The target is a cell surface protein from Chromobacteriaceae, possibly a single domain of it. Its site is a helical surface where acidic and basic side chains mingle with leucines and aromatic rings.

Here is the target: MKYTLIALACLVSLPAAAGNATNPDVKKFVDAADLCEHFLGEIGGPGSAKEQKQLVNKANRYCDVAKRQFKKVDAKYKTDKEVQTILDDYRDELED

Our starting binder is an antibody Fv: VH: EVTLKESGPALVKPTQTLTLTCTFSGFSLDKSGVGVGWIRQPPGKALEWLANILSDDMKLYNPSLKNRLTISKDTSKNQVVLTMTNMDPVDTATYYCARLLFMVDDVWGQGTMVTVSS VL: DIQMTQSPSSLSASVGDRVTITCLASEDIYNNLAWYQQKPGKAPKLLIYAADDLESGVPSRFSGSGSGTDYTLTISSLQPEDFATYYCQQYDPPYLTFGGGTKVEIK

The predicted pose of the binder on its target:
């Protein structure tokens, strides 16, 4: 119990991109995943029907990119513990 | 009415850190789709995007300047702060802050001129 | 990063002329394209967003068009107050890019 809380704090303490700035494909994945989450969070808020449709289209595009990049990065870096730790922050949402 | 105003030093020496504050009124930075961005313009030259901060605290930086820039907000004070380290004479420019609606700069401040000189 | 190539860098025109300004993106930006007008000593003003959506209060002689990588600002009948510098901006995150600008001068 005590060590589980510490592990959760460690997972939250690092920006996803900071630990892997030298891995361009990991950075591409993280950027897409963070934008997916951002635009999903804006859907259903204020704005015209046209603006909401544009947000849905943006969310779909970034979330589709994130899901495809997740599969590629997960497979390519299967044995890379640092990359797998980054992916674990997104696994529940993006792994099919 | 939405307004934004930039404040900070007019003169900075090379290697010093620039801190600019954007004070705004007429909108809240806690609403979906809203943010504040920073843009600069050297005299007689094109606009250059620096950084955005969004209502959900998402931060975007110009990749050519990323290691020099920090953006933050204080929603209770209606302020956004930009810090730029290791200033050089080529960073001499007018610095603007602007309100973002869904990533678009729809209302701009008047700008503040920053000169970097020995 | 997405590069924006704006052309021409300057043009001369008479009142009443039809003016076109072009921006080319190095990759698809999915209509995330804005146009700004800037007069000397002033901050830029938003004209068009989402490639073809006119900002409130902007005269209808301004229009935007294009898709993919190719975008155009058109002024259908140039007025004296339209002599300014125009900038495009792509805003498809995570990086945003302004074009180099087009100065529209009186002939």
């Amino acid at each position: 119990m005590k060590y589980t809380l510490i592990a959760l704090a460690c997972l939250v303490s690092l920006p996803a991109a900071a630990g892997n700035a030298t891995n361009p494909d990991v950075k591409k994945f993280v950027d897409a995943a963070d934008l997916c989450e951002h635009f999903l969070g804006e859907i259903g808020g204020p704005g015209s029907a046209k603006e909401q449709k544009q947000l849905v289209n943006k969310a779909n595009r970034y979330c589709d990119v994130a899901k495809r990049q997740f599969k590629k990065v997960d497979a390519k870096y299967k044995t890379d513990k640092e990359v797998q730790t980054i992916l674990d922050d997104y696994r529940d949402e993006l792994e099919d | 009415e939405v307004t934004l105003k930039e404040s900070g030093p007019a003169l900075v020496k090379p290697t010093q850190t620039l801190t600019l504050t954007c004070t705004f009124s007429g909108f809240s930075l806690d609403k979906s789709g809203v943010g504040v961005g920073w843009i600069r313009q050297p005299p007689g030259k094109a606009l250059e995007w620096l950084a955005n901060i969004l209502s959900d605290d998402m931060k975007l930086y110009n990749p050519s300047l990323k290691n020099r820039l920090t953006i933050s907000k204080d929603t209770s004070k209606n302020q956004v702060v930009l810090t730029m380290t290791n200033m050089d004479p080529v960073d001499t420019a007018t610095y603007y802050c602007a309100r973002l609606l869904f990533m678009v700069d729809d209302v701009w401040g008047q700008g503040t001129m920053v000169t970097v000189s020995s | 990063d997405i590069q924006m190539t704006q052309s021409p860098s300057s043009l001369s025109a008479s009142v009443g002329d039809r003016v076109t300004i072009t921006c080319l993106a190095s990759e698809d930006i999915y209509n995330n394209l804005a146009w700004y007008q800037q007069k000397p000593g002033k901050a830029p003003k938003l004209l068009i967003y989402a490639a073809d959506d006119l900002e409130s209060g902007v005269p209808s002689r301004f229009s935007g068009s294009g898709s993919g990588t190719d975008y155009t600002l058109t002024i259908s009948s140039l007025q004296p107050e339209d002599f300014a510098t125009y900038y495009c901006q792509q805003y498809d995150p995570p990086y945003l890019t302004f074009g180099g600008g087009t100065k529209v001068e009186i002939k």

Numbering runs sequentially along each chain, and residues without a heavy-chain or light-chain label belong to the target. All structures and effects here come from computation, not from experiment.

We begin by mutating heavy-chain aspartate 56 to histidine and heavy-chain methionine 58 to tryptophan. The modelled interface deteriorates sharply. Originally, the aspartate hydrogen-bonds to the target's His38, while the methionine lies against Asp34, Leu35 and His38. Two rings may crowd this patch, but the variant has no reliable pose to inspect.

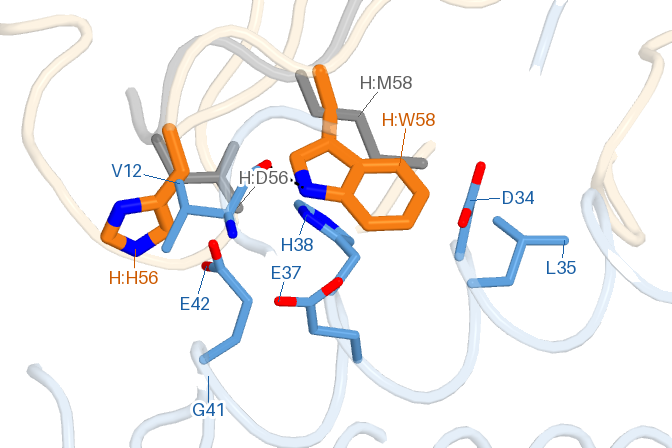
Heavy-chain aspartate 56 to histidine and methionine 58 to tryptophan, old side chains gray and new orange, with target residues including Asp34, Leu35 and His38 in blue. These views use one predicted model apiece and draw its polar contacts as dashes; the text follows the consensus of the predictions, so the two can differ.

Step two takes heavy-chain methionine 58 to leucine and light-chain proline 94 to valine, and the modelled interface improves. Leucine keeps methionine's partners, while valine adds Ala32 to proline's Asp31 and Leu35. The antibody shifts, bringing heavy-chain Leu60 against Asp31 and Leu35 and letting heavy-chain Ser55 hydrogen-bond to Glu42, though a salt bridge to Lys50 goes. Better packing may explain the gain. We carry both mutations forward in the working design, our best so far.

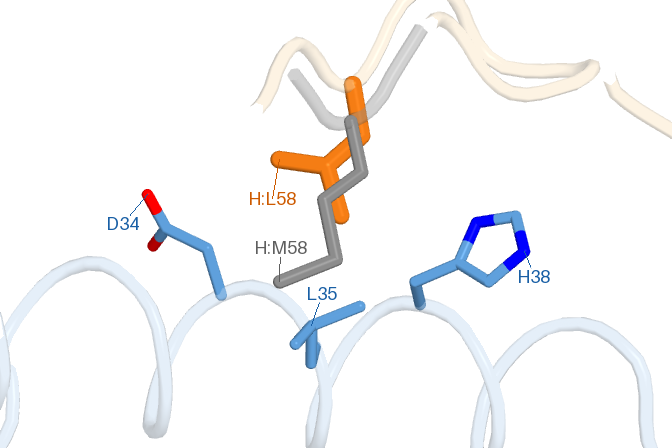
Heavy-chain methionine 58 to leucine beside Asp34, Leu35 and His38, with the old binder overlaid on the new pose.

Next come heavy-chain serine 55 to glycine and light-chain proline 93 to tyrosine. Here the modelled interface deteriorates badly. Glycine gives up the Glu42 hydrogen bond. Proline had a backbone hydrogen bond to Tyr62 and rested on Val65, whereas tyrosine, in a shifted pose, only grazes Tyr62. Either loss could matter.

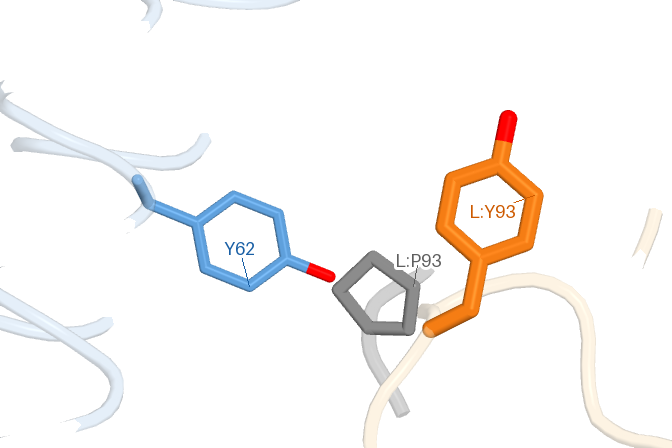
Light-chain proline 93 to tyrosine near Tyr62, with the old binder overlaid on the new pose.

With heavy-chain leucine 60 to aspartate and light-chain proline 93 to serine, the modelled interface deteriorates steeply. No dependable pose emerges. The leucine covered Asp31 and Leu35, so aspartate may meet a like charge, while serine may loosen the loop facing Tyr62.

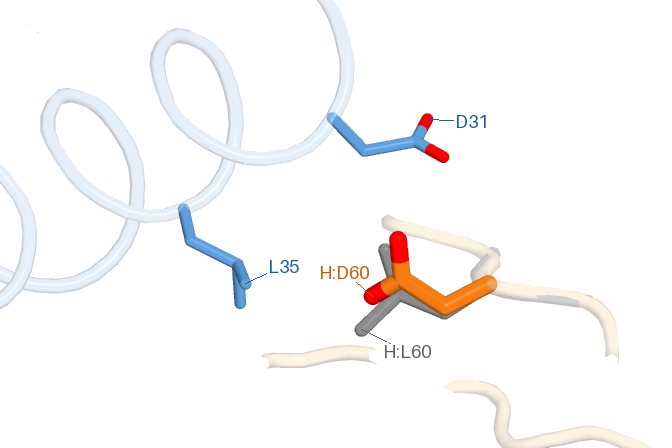
Heavy-chain leucine 60 to aspartate near Asp31 and Leu35, with the variant overlaid on the earlier pose.

Step five changes heavy-chain phenylalanine 102 to lysine and light-chain proline 93 to leucine. The modelled interface deteriorates. Lysine forms a salt bridge with Glu51 but abandons the ring's contacts with Gln54 and Leu55. Leucine keeps the backbone bond to Tyr62 but loses Val65. The added charge pair apparently cannot make up for the lost packing.

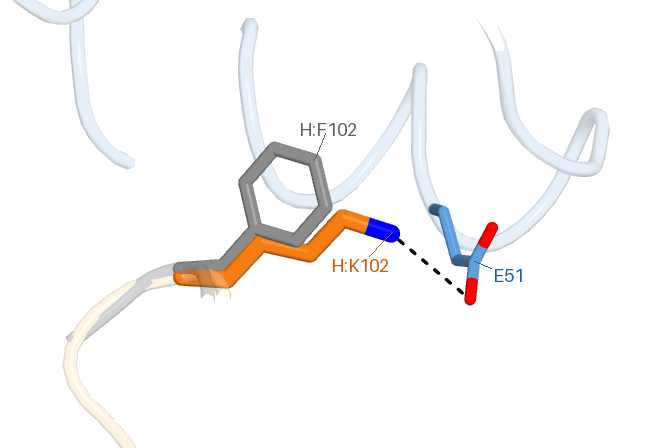
Heavy-chain phenylalanine 102 to lysine beside Glu51, with the old binder overlaid on the new pose.

Now take heavy-chain leucine 54 to asparagine and heavy-chain leucine 60 to valine. The modelled interface deteriorates severely, and the antibody cannot be placed with confidence. The first leucine leaned on His38, the second on Asp31 and Leu35. A polar amide and a shorter branch may cover that helix poorly.

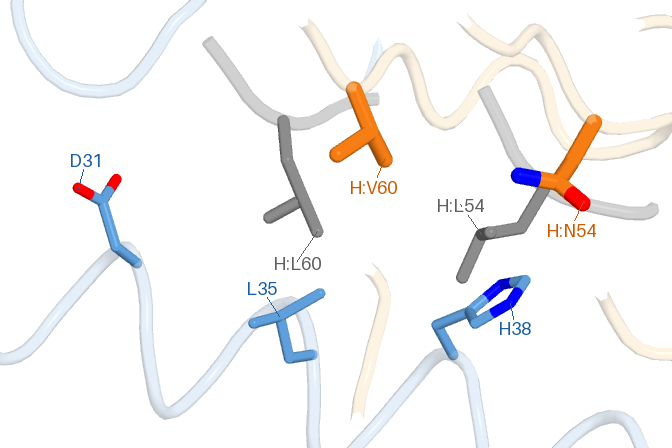
Heavy-chain leucine 54 to asparagine and leucine 60 to valine, with Asp31, Leu35 and His38.

Mutating heavy-chain leucine 60 to lysine and heavy-chain phenylalanine 102 to threonine makes the modelled interface deteriorate greatly. Lysine could in principle pair with Asp31, but no trustworthy pose supports that. Stripping hydrophobic cover from both Leu35 and Leu55 is a plausible cause.

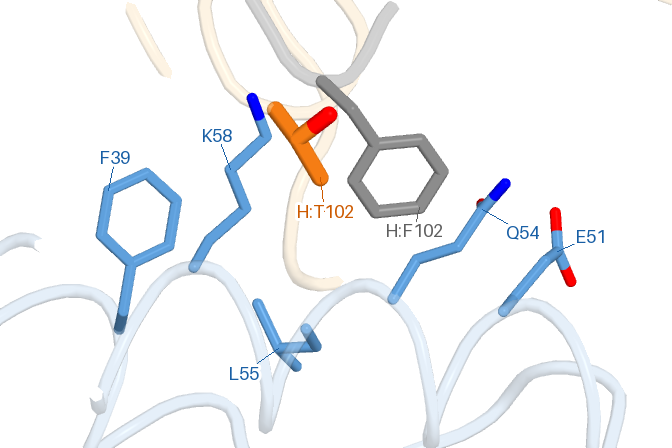
Heavy-chain phenylalanine 102 to threonine among Phe39, Glu51, Gln54, Leu55 and Lys58.

Step eight combines heavy-chain serine 32 to threonine with light-chain tyrosine 95 to asparagine, and the modelled interface deteriorates sharply. The serine only brushed the target, but the tyrosine lay against Lys28 and Asp31 and hydrogen-bonded to the latter. Asparagine may lack that reach, although the new pose is too uncertain to tell.

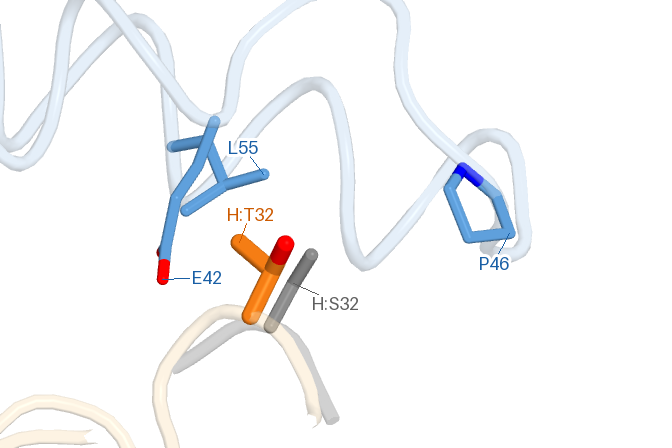
Heavy-chain serine 32 to threonine near Glu42, Pro46 and Leu55, with the variant overlaid on the earlier pose.

What about heavy-chain leucine 60 to histidine with heavy-chain methionine 103 to leucine? The modelled interface deteriorates drastically, leaving no credible pose. Histidine would bring polarity beside Leu35, and a branched leucine may not reach Phe39 as the flexible methionine did.

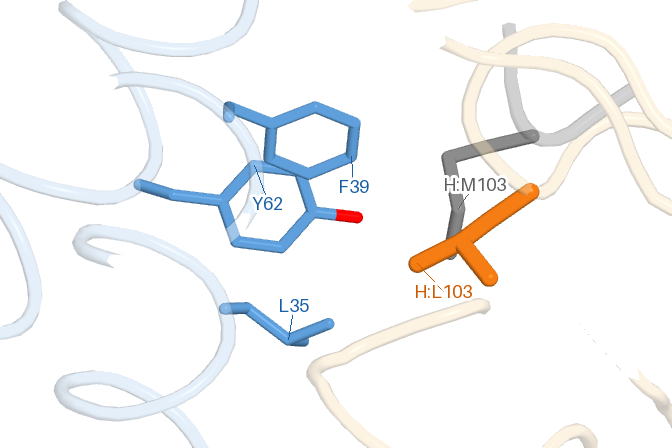
Heavy-chain methionine 103 to leucine beside Leu35, Phe39 and Tyr62.

In step ten we mutate heavy-chain leucine 58 to serine and light-chain tyrosine 30 to tryptophan. The modelled interface deteriorates by a wide margin, and the pose is unresolved. Serine is probably too small to replace leucine across Asp34, Leu35 and His38, and tryptophan may fit awkwardly where tyrosine met Arg61.

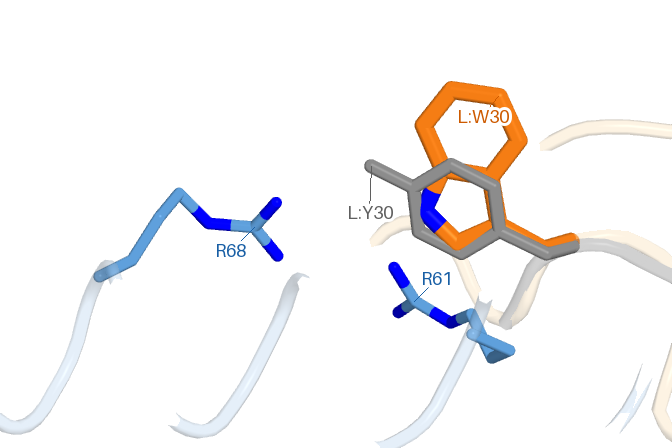
Light-chain tyrosine 30 to tryptophan near Arg61 and Arg68, with the variant overlaid on the earlier pose.

When heavy-chain phenylalanine 102 to threonine is paired with light-chain proline 93 to methionine, the modelled interface deteriorates. Threonine touches Lys58 instead of Glu51, Gln54 and Leu55. Methionine keeps Val65 and reaches Lys28 and Gln69, but the backbone bond to Tyr62 disappears. The new contacts seem a poor exchange.

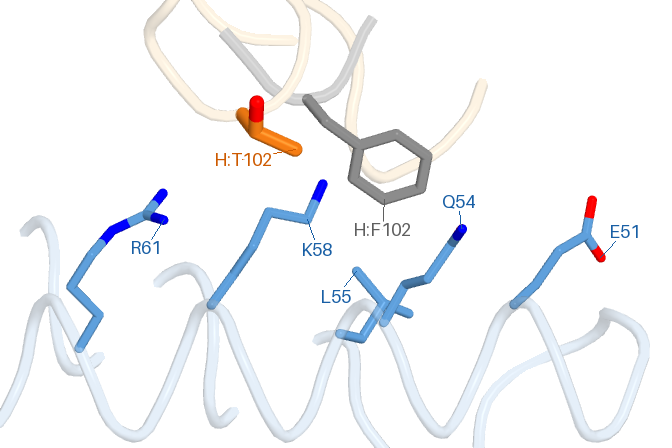
Heavy-chain phenylalanine 102 to threonine, with Glu51, Gln54, Leu55 and Lys58.

Step twelve brings heavy-chain lysine 31 to histidine and heavy-chain leucine 60 to phenylalanine. The modelled interface deteriorates. Histidine loses lysine's glancing touch on Glu51, while phenylalanine still covers Asp31 and Leu35. Heavy-chain Ser55 lets go of Glu42, but otherwise the contacts explain little.

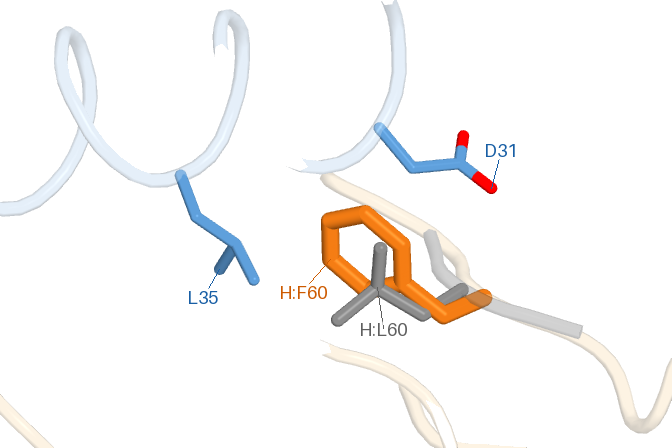
Heavy-chain leucine 60 to phenylalanine against Asp31 and Leu35.

We then change heavy-chain aspartate 56 to threonine and light-chain tyrosine 95 to arginine, and the modelled interface deteriorates. Threonine preserves both the hydrogen bond and the packing with His38. Arginine makes a salt bridge to Asp31 but loses the ring's packing there and on Lys28, and light-chain Val94 leaves Leu35. Again, charge appears a weak substitute for fit.

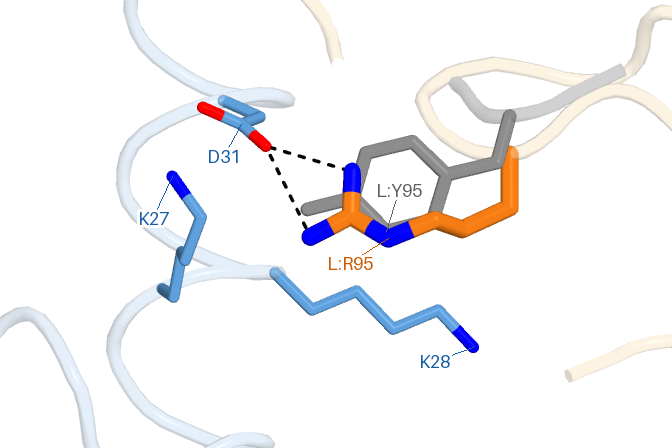
Light-chain tyrosine 95 to arginine near Lys27, Lys28 and Asp31.

With heavy-chain leucine 101 to tyrosine and light-chain valine 94 to proline, the modelled interface improves. Tyrosine just reaches Glu51, where leucine had no lasting contact, and the restored proline keeps Asp31 and Leu35 but drops Ala32. As the pose shifts, heavy-chain Phe102 meets Glu42, light-chain Asp53 pairs with Lys50 and light-chain Asp92 bonds to Tyr62, while heavy-chain Leu58 loses some packing. The gain may come from this rearrangement. Both mutations join the working design.

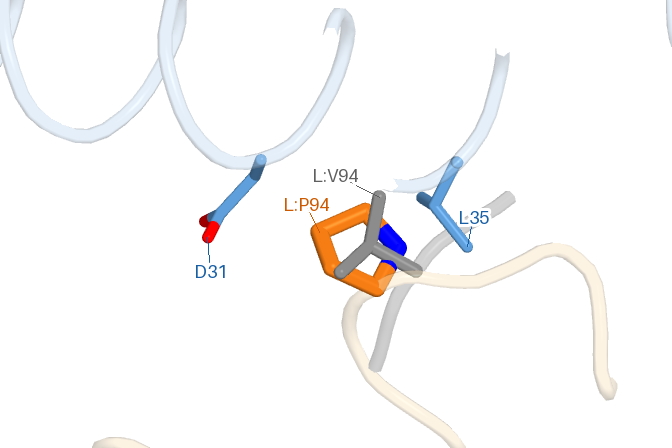
Light-chain valine 94 to proline beside Asp31 and Leu35, with the old binder overlaid on the new pose.

Step fifteen takes heavy-chain glycine 33 to leucine and heavy-chain aspartate 106 to serine. The modelled interface improves. Glycine offered Glu42 only a backbone hydrogen bond, whereas leucine spreads across Glu42, Glu51 and Leu55. The antibody shifts again, and heavy-chain Ser32 now bonds to Glu42, although the light-chain links just regained are lost. Neither the aspartate nor its replacement steadily touches the target, so the new packing is an attractive explanation, but we cannot separate the two mutations. Both are kept.

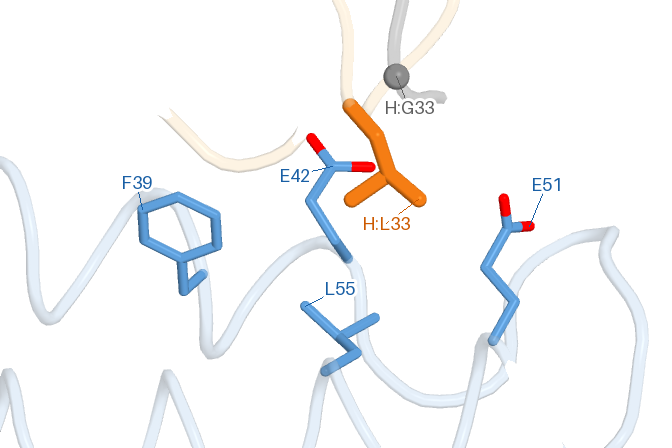
Heavy-chain glycine 33 to leucine among Phe39, Glu42, Glu51 and Leu55.

This working design is the best overall, with a confidently modelled interface that improves greatly on the start. It carries heavy-chain Leu33, Leu58, Tyr101 and Ser106, and its light chain is back to the starting sequence.

Here it is: VH: EVTLKESGPALVKPTQTLTLTCTFSGFSLDKSLVGVGWIRQPPGKALEWLANILSDDLKLYNPSLKNRLTISKDTSKNQVVLTMTNMDPVDTATYYCARLYFMVDSVWGQGTMVTVSS VL: DIQMTQSPSSLSASVGDRVTITCLASEDIYNNLAWYQQKPGKAPKLLIYAADDLESGVPSRFSGSGSGTDYTLTISSLQPEDFATYYCQQYDPPYLTFGGGTKVEIK

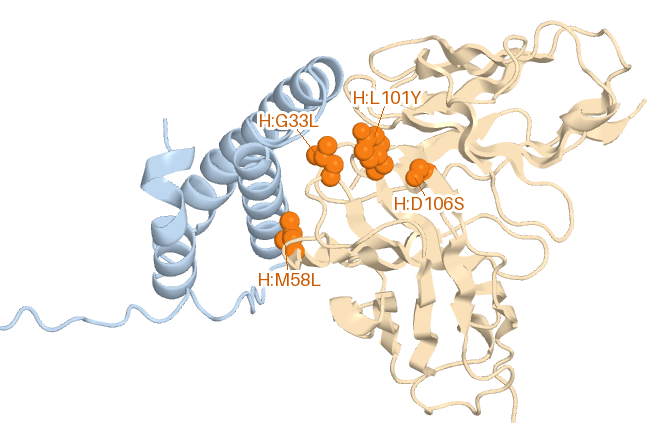
The whole final complex, target pale blue and binder pale orange, with side chains that differ from the start as orange spheres.

So what does this target want? The predictions favor hydrophobic cover for its helices, even among their charged residues. That means heavy-chain leucines at 54, 58 and 60 along Asp31, Asp34, Leu35 and His38, heavy-chain Leu33 and aromatic Phe102 around Glu51 and Leu55, and flexible heavy-chain Met103 against Leu35, Phe39 and Tyr62. They also favor compact light-chain Pro93 on Tyr62 and Val65, and the ring of light-chain Tyr95 on Lys28 and Asp31.

Polar contacts complete the modelled fit. Heavy-chain Ser32, Asp56 and Tyr101 hydrogen-bond to Glu42, His38 and Glu51 respectively, and light-chain Asp92 pairs with Arg61.

Because the mutations come in pairs, advice on any one position remains an inference. Still, the predictions favor leaving heavy-chain Leu60 and light-chain Pro93 alone, avoiding small polar or much bulkier replacements in the leucine patch, and never trading a well-packed aromatic ring merely for a salt bridge.